An arginine at the start of a helix is the landmark of this site on the N-acetyltransferase GCN5, with other basic side chains, a glycine-rich loop and a hydrophobic patch nearby.

Target sequence: MERGLRVEQATTAGLTELADVAARTFPLACPPSVGPDDVAAFITENLSRDRFADYLADPARIVLTAVDDGRILGYAMMIRGVPDDPDVAAAVPDRPAVELSKMYVLPDSHGAGVAAALMAAVVQNAATLGAACVWLGVNQRNARAQRFYAKHGFTITGTKTFRLGGHIEADYVLVRPA

Starting minibinder, 69 residues: MERITAEEFLEILQRIAEEDDDDDDDEDLEALEQRLKDNYGIDMEELAENYDPEEFDEFMRNIWFYLQY

Structure prediction before any mutation:
């Protein structure tokens, strides 16, 4: 088998599969304090096939899929800019900035280099866009993910909160040069 | 091994991530389970057998949270 694993921009042909991957990965990333009803509501509201169609049509977003043998193994989402959140604005002063908004790998696809491949494509796309930096939020209780991002050049520059259902989660804001 | 709660298990996983034992950010479930057993004395098969299904599901939620990006 030649190379196999590739990272590509998502297309409308893959929307149903992409939404399925998102629905299968998002619950696993939720902290234990988040209840199943809140997880299901988030999926329905934000990770449906129709919502991904909107994301693909949005010129501020890039959706990247890691594909092997015609199957999507994981995905990442990039969003140009910095949201209207004063904590994030303070933590991300350089412009133009690009958010790495989502990075997810199917549970049975860990160990196949998928996250590293997605991260490399994120960095390449940010550079192509002329971004000064890439930023993201990572849960303060996920030291392993924090180490992954540190390995890829990110540093902690601030904090923010993230609401999921009735719970408020604390994130670090991480930034790397593009 | 003494019995642990799901919260104590999460605290153990957090300490494990902080120990910087050779950052393997591509570790799959099988590799993590083996490392927990070999290096920390935590046997996921034993947890599955000796805890009720709801408690074990909480342990598994903590495992998957640990494996995320």

Every structure and every effect on binding described here came from computation, with no experiment behind it.

That arginine, target R144, initially hydrogen-bonded to the backbone of both the binder's acidic loop and its C-terminal end. Each design below was made from the parent, meaning the best binder up to that point.

## Design 1: D20N, R61Q

Binder D20, in the acidic loop, only grazed target R147, while R61 in helix 4 hydrogen-bonded to the target backbone at P31, P32 and V34. The variant kept about the same predicted affinity, so the parent stayed.

N20 gained a backbone hydrogen bond to target R147, and Q61 bonded to the target backbone at P27 and C30 instead. Binder F65 lost some packing, so gains and losses may have cancelled.

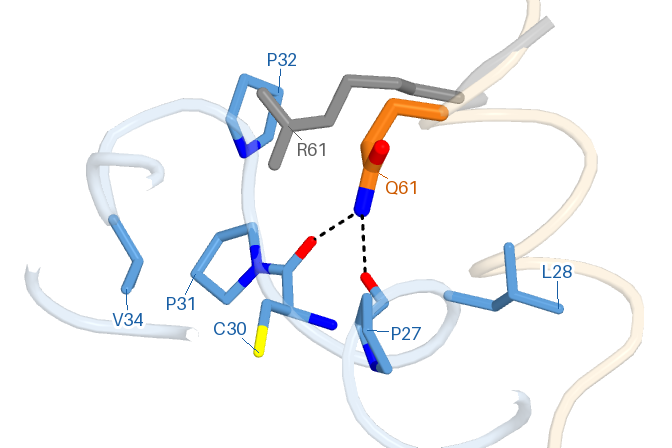
R61Q beside target P27, C30, P31 and P32, with the old side chain gray, the new one orange and target residues blue. The close-ups each come from a single predicted structure, whose polar contacts are dashed; the description keeps to bonds found in a majority of the models.

## Design 2: D20G, Y66M

Binder D20 lay at the edge of target R147, and Y66 in helix 4 rested against target R144. With these replacements, binding was predicted to go up, and this became the parent.

G20 made a backbone hydrogen bond to target R147, and M66 lay against target N142 and R144. Glycine may have eased the turn out of helix 1, or flexible methionine may have fitted better than a ring; neither was tested alone.

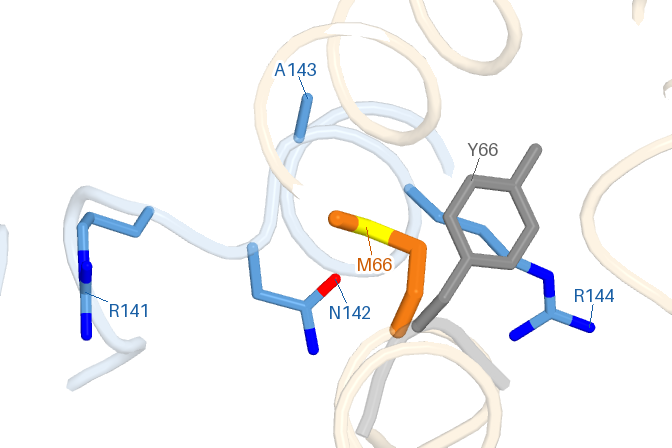
Y66M with target N142 and R144.

## Design 3: D25L, D38E

Binder loop residue D25 touched target R144 and F148 and formed a salt bridge with K151, whereas D38 in helix 2 had no lasting contact. Relative to the parent, modelled affinity was neither raised nor lowered, and neither replacement was kept.

L25 leaned on target R147 and K151. Contact with their aliphatic stems plausibly made up for the lost salt bridge.

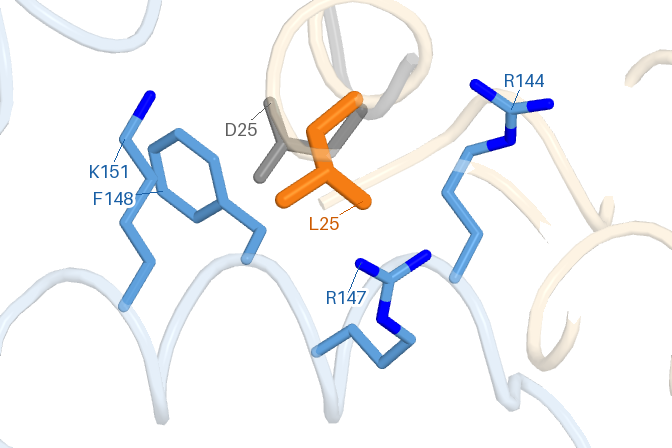
D25L with target R147, F148 and K151.

## Design 4: D21L, D26E, F65K

Binder D21 brushed target R147, D26 hydrogen-bonded to the target backbone at G111 and G113, and F65 nestled among target P31, N139, R141 and N142. Predicted affinity went down sharply.

E26 lost those hydrogen bonds, K65 touched only target L28, and L21 stayed peripheral. Glutamate was probably too long for the glycine-rich loop, and lysine a poor substitute for an aromatic ring near an arginine.

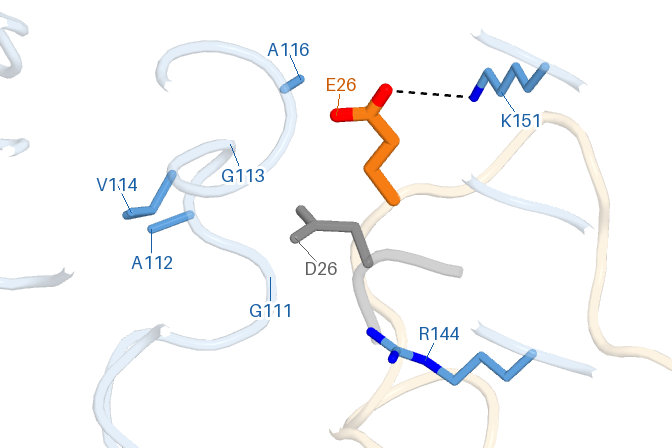
D26E with target G111, A112 and G113.

## Design 5: D22G, D25E, Q68V

Binder D22 and D25 both engaged target K151, while Q68 sat against target L28 and A29. In predicted binding, the advantage went to the parent by a wide margin.

The variant could not be placed reliably on the target, so there were no contacts to explain the loss.

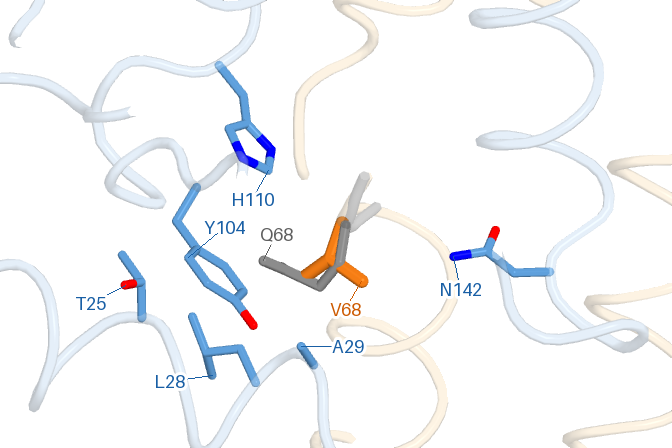
Q68V with target L28, A29 and N142.

## Design 6: E18D, D25F

Binder E18 in helix 1 skimmed target A143 and R147, and D25 paired with target K151. The computed verdict was much worse binding.

F25 lay against target F148 and K151, but the salt bridge was gone, as was binder D22's hydrogen bond to K151. Design 3 had tolerated both losses, so the ring's bulk or the shorter side chain at position 18 seems a likelier cause.

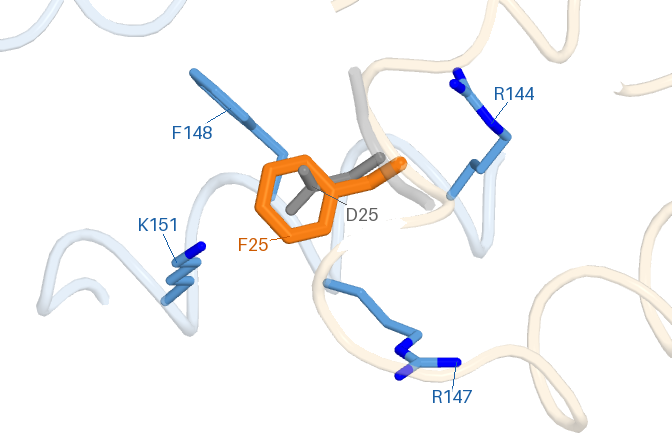
D25F with target R144, F148 and K151.

## Design 7: G20I, D26S

Binder G20 bonded through its backbone to target R147, and D26 held the target's glycine-rich loop. The variant lost predicted affinity.

I20 kept its bond, but S26 let go of target G111 and G113 and made a backbone bond to R144. I suspect the missing carboxylate, since aspartate is well suited to accepting hydrogen bonds from a run of backbone amides.

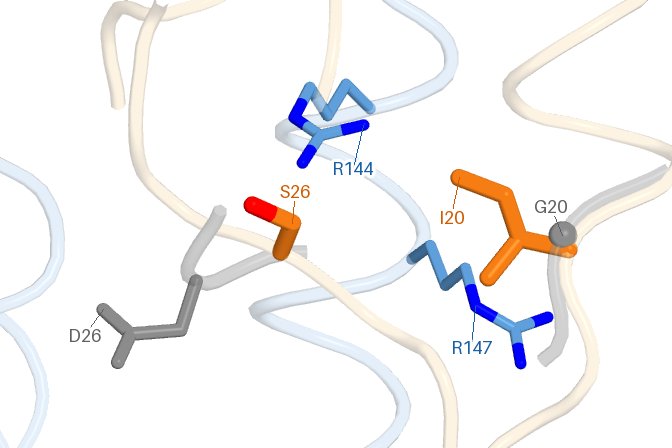
D26S and G20I with target R144 and R147, the old binder overlaid on the new pose.

## Design 8: A17G, D25L, D28T

Binder A17 in helix 1 touched target A143, R144 and R147, D25 paired with target K151, and loop residue D28 rested on target H110. With all three replaced, modelled binding went up, giving a new parent.

L25 spread across target R144, R147, F148 and K151, and binder D24 gained a salt bridge to R147. G17 kept only its backbone bond, and T28 made little contact. D25L had brought no gain in design 3, so its companions here may have let the loop settle differently.

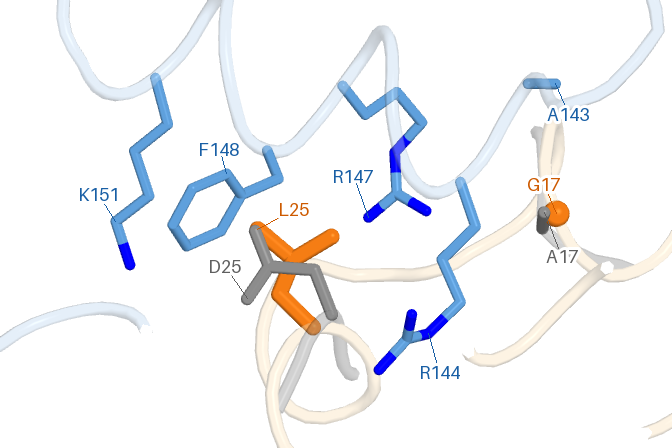
D25L and A17G with target A143, R144, R147, F148 and K151.

## Design 9: G20Y, Y69H

Binder G20 bonded to target R147, while the terminal Y69 covered target M103, V105, A115 and F148. Relative to the parent, predicted affinity was greatly lowered.

H69 lost target V105 and a backbone bond to Y149, suggesting that it was too small and polar for this patch. Y20 reached target R144, but binder G17 and D24 lost their bonds to R147, so either replacement could have contributed.

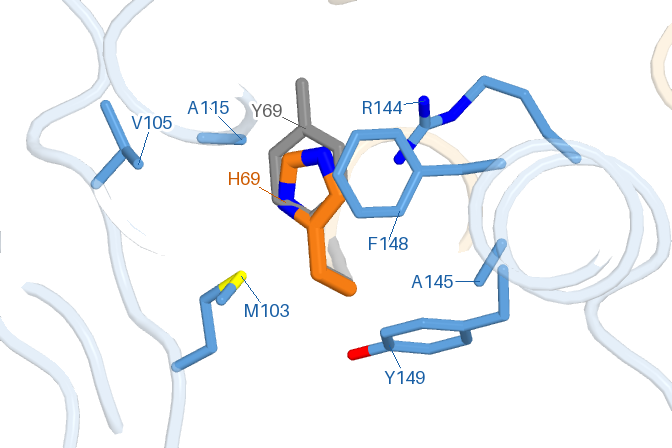
Y69H with target M103, V105, A115 and F148.

## Design 10: L10K, D21M, M66R

Binder L10 in helix 1 lay against target R141, D21 grazed target R147, and M66 contacted target N142 and R144. Predicted affinity dropped steeply.

K10 had no stable contact, R66 put its charge next to target R144, and M21 stayed marginal. Binder E7 also lost its salt bridge to target R141. Repulsion from this basic surface is the natural reading.

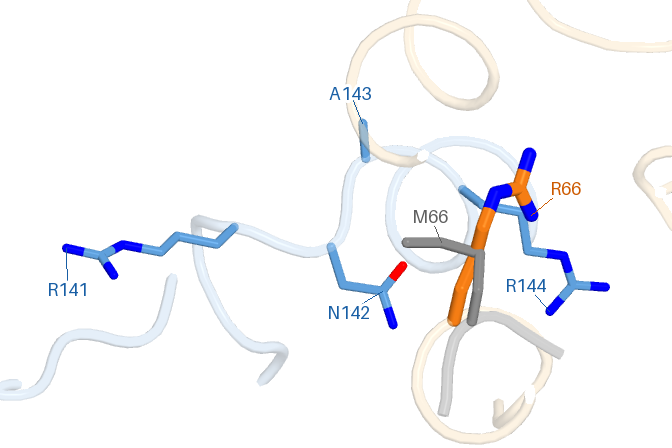
M66R with target R141, N142 and R144.

## Design 11: G20D, L25F

Binder G20 bonded to target R147, and L25 lay along the same target helix. The computed comparison strongly favored the parent.

D20 lost the backbone bond, and binder D24 lost its links to target R144 and R147. F25 kept most of leucine's contacts, but phenylalanine here again accompanied a large loss, perhaps by crowding the loop.

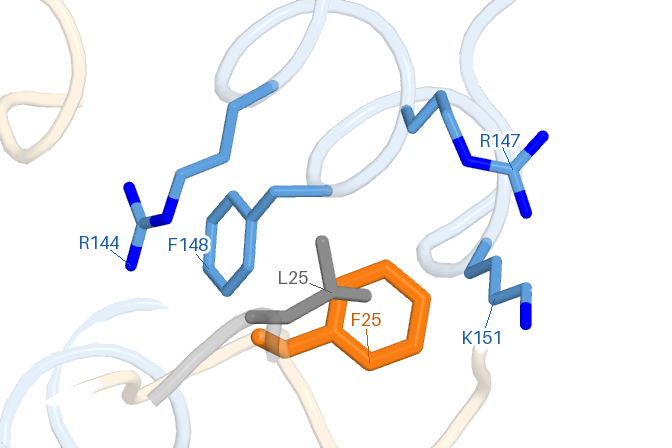
L25F with target R144, R147, F148 and K151.

## Design 12: D21E, M66H, L67Q

Binder D21 hardly reached target R147, while M66 and L67 in helix 4 made backbone bonds to target R144. Predicted binding held steady, and the parent was retained.

Both backbone bonds survived, and Q67 added contact with target H110. These positions may tolerate change because they work largely through the main chain.

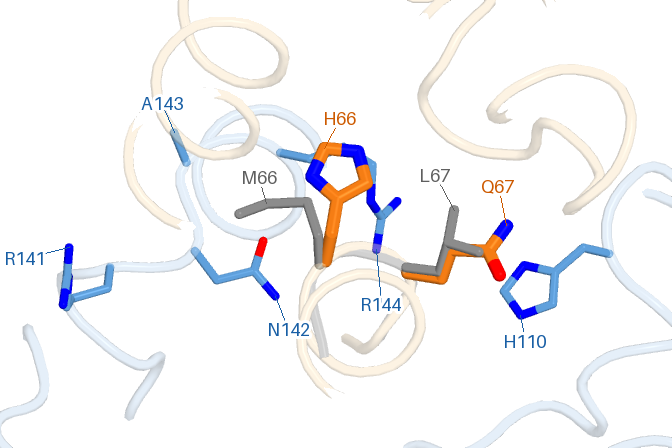
M66H and L67Q with target H110, N142 and R144.

## Design 13: E27I, Q34D, N62I

Binder loop residue E27 brushed target H110 and R144, Q34 in helix 2 had no stable contact, and N62 in helix 4 touched target P32. The variant roughly kept its predicted affinity and was not carried forward.

The new side chains made little or no contact. Binder D22 gained a salt bridge to target K151 as D24 lost its own to R147, possibly an even trade.

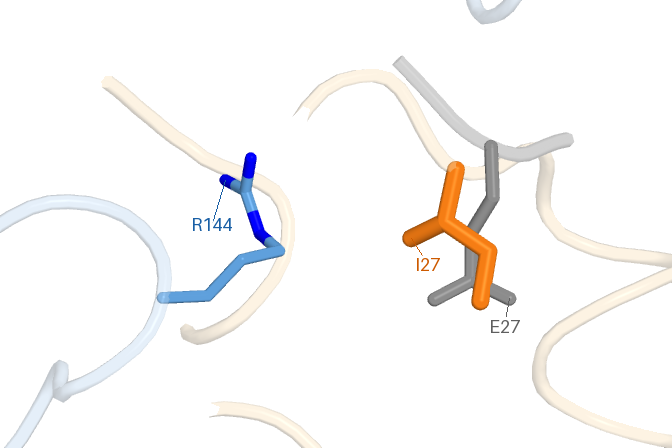
E27I with target R144.

## Design 14: L10H, D23N

Binder L10 rested on target R141, and loop residue D23 had no persistent partner. With these replacements, binding was expected to go up, and the variant became the parent.

H10 still lay against target R141 but added hydrogen bonds to its backbone and side chain. N23 remained unengaged, making histidine the likelier contributor, though it was not tested alone.

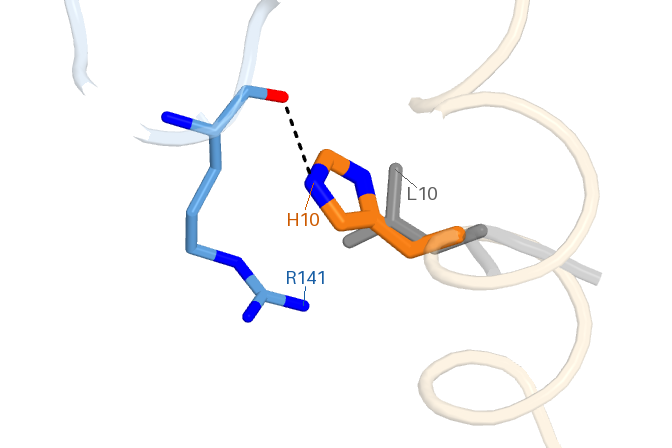
L10H with target R141.

## Design 15: H10N, R61V

Binder H10 hydrogen-bonded to target R141, and R61 to the backbone of target P32. The modelled verdict was far weaker binding.

N10 and V61 still touched those partners but lost the hydrogen bonds. The pose shifted and binder E7's salt bridge broke, suggesting that the shorter side chains could not hold the binder in register.

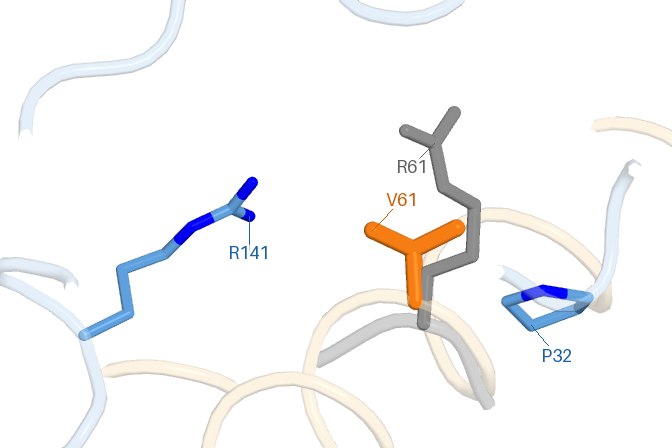
R61V with target P32 and R141, the old binder overlaid on the new pose.

## What the predictions favored

Design 14 was the best overall, with far better predicted binding than the start. It carried L10H, A17G, D20G, D23N, D25L, D28T and Y66M.

Final sequence: MERITAEEFHEILQRIGEEGDDNDLDETLEALEQRLKDNYGIDMEELAENYDPEEFDEFMRNIWFMLQY

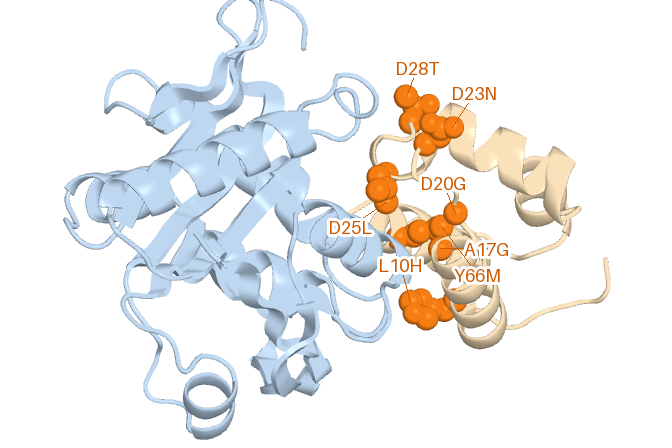
The final complex, with the target pale blue, the binder pale orange and side chains that differ from the start as orange spheres.

Replacements always came in groups, so preferences at single positions are inferences. Against the target's basic face, the predictions favored acids and hydrogen-bonding partners: binder E7 and H10 for target R141, binder D22 and D24 for target R147, and accessible backbone for target R144. The binder's loop did best with glycines at 17 and 20, leucine at 25 along the target helix, and a short aspartate at 26 for target G111 to G113.

At the binder's C-terminal end, they favored aromatic F65 near target P31 and N142, Y69 on the hydrophobic patch, and Q68 against target L28 and A29. Binder position 61 suited a long hydrogen-bond donor, arginine or glutamine, and position 66 methionine or histidine.

The binder changes to avoid, judging by the predicted losses, were lysine or arginine at 10, 65 or 66, phenylalanine at 25, a longer or uncharged side chain at 26, and smaller residues at 68 or 69.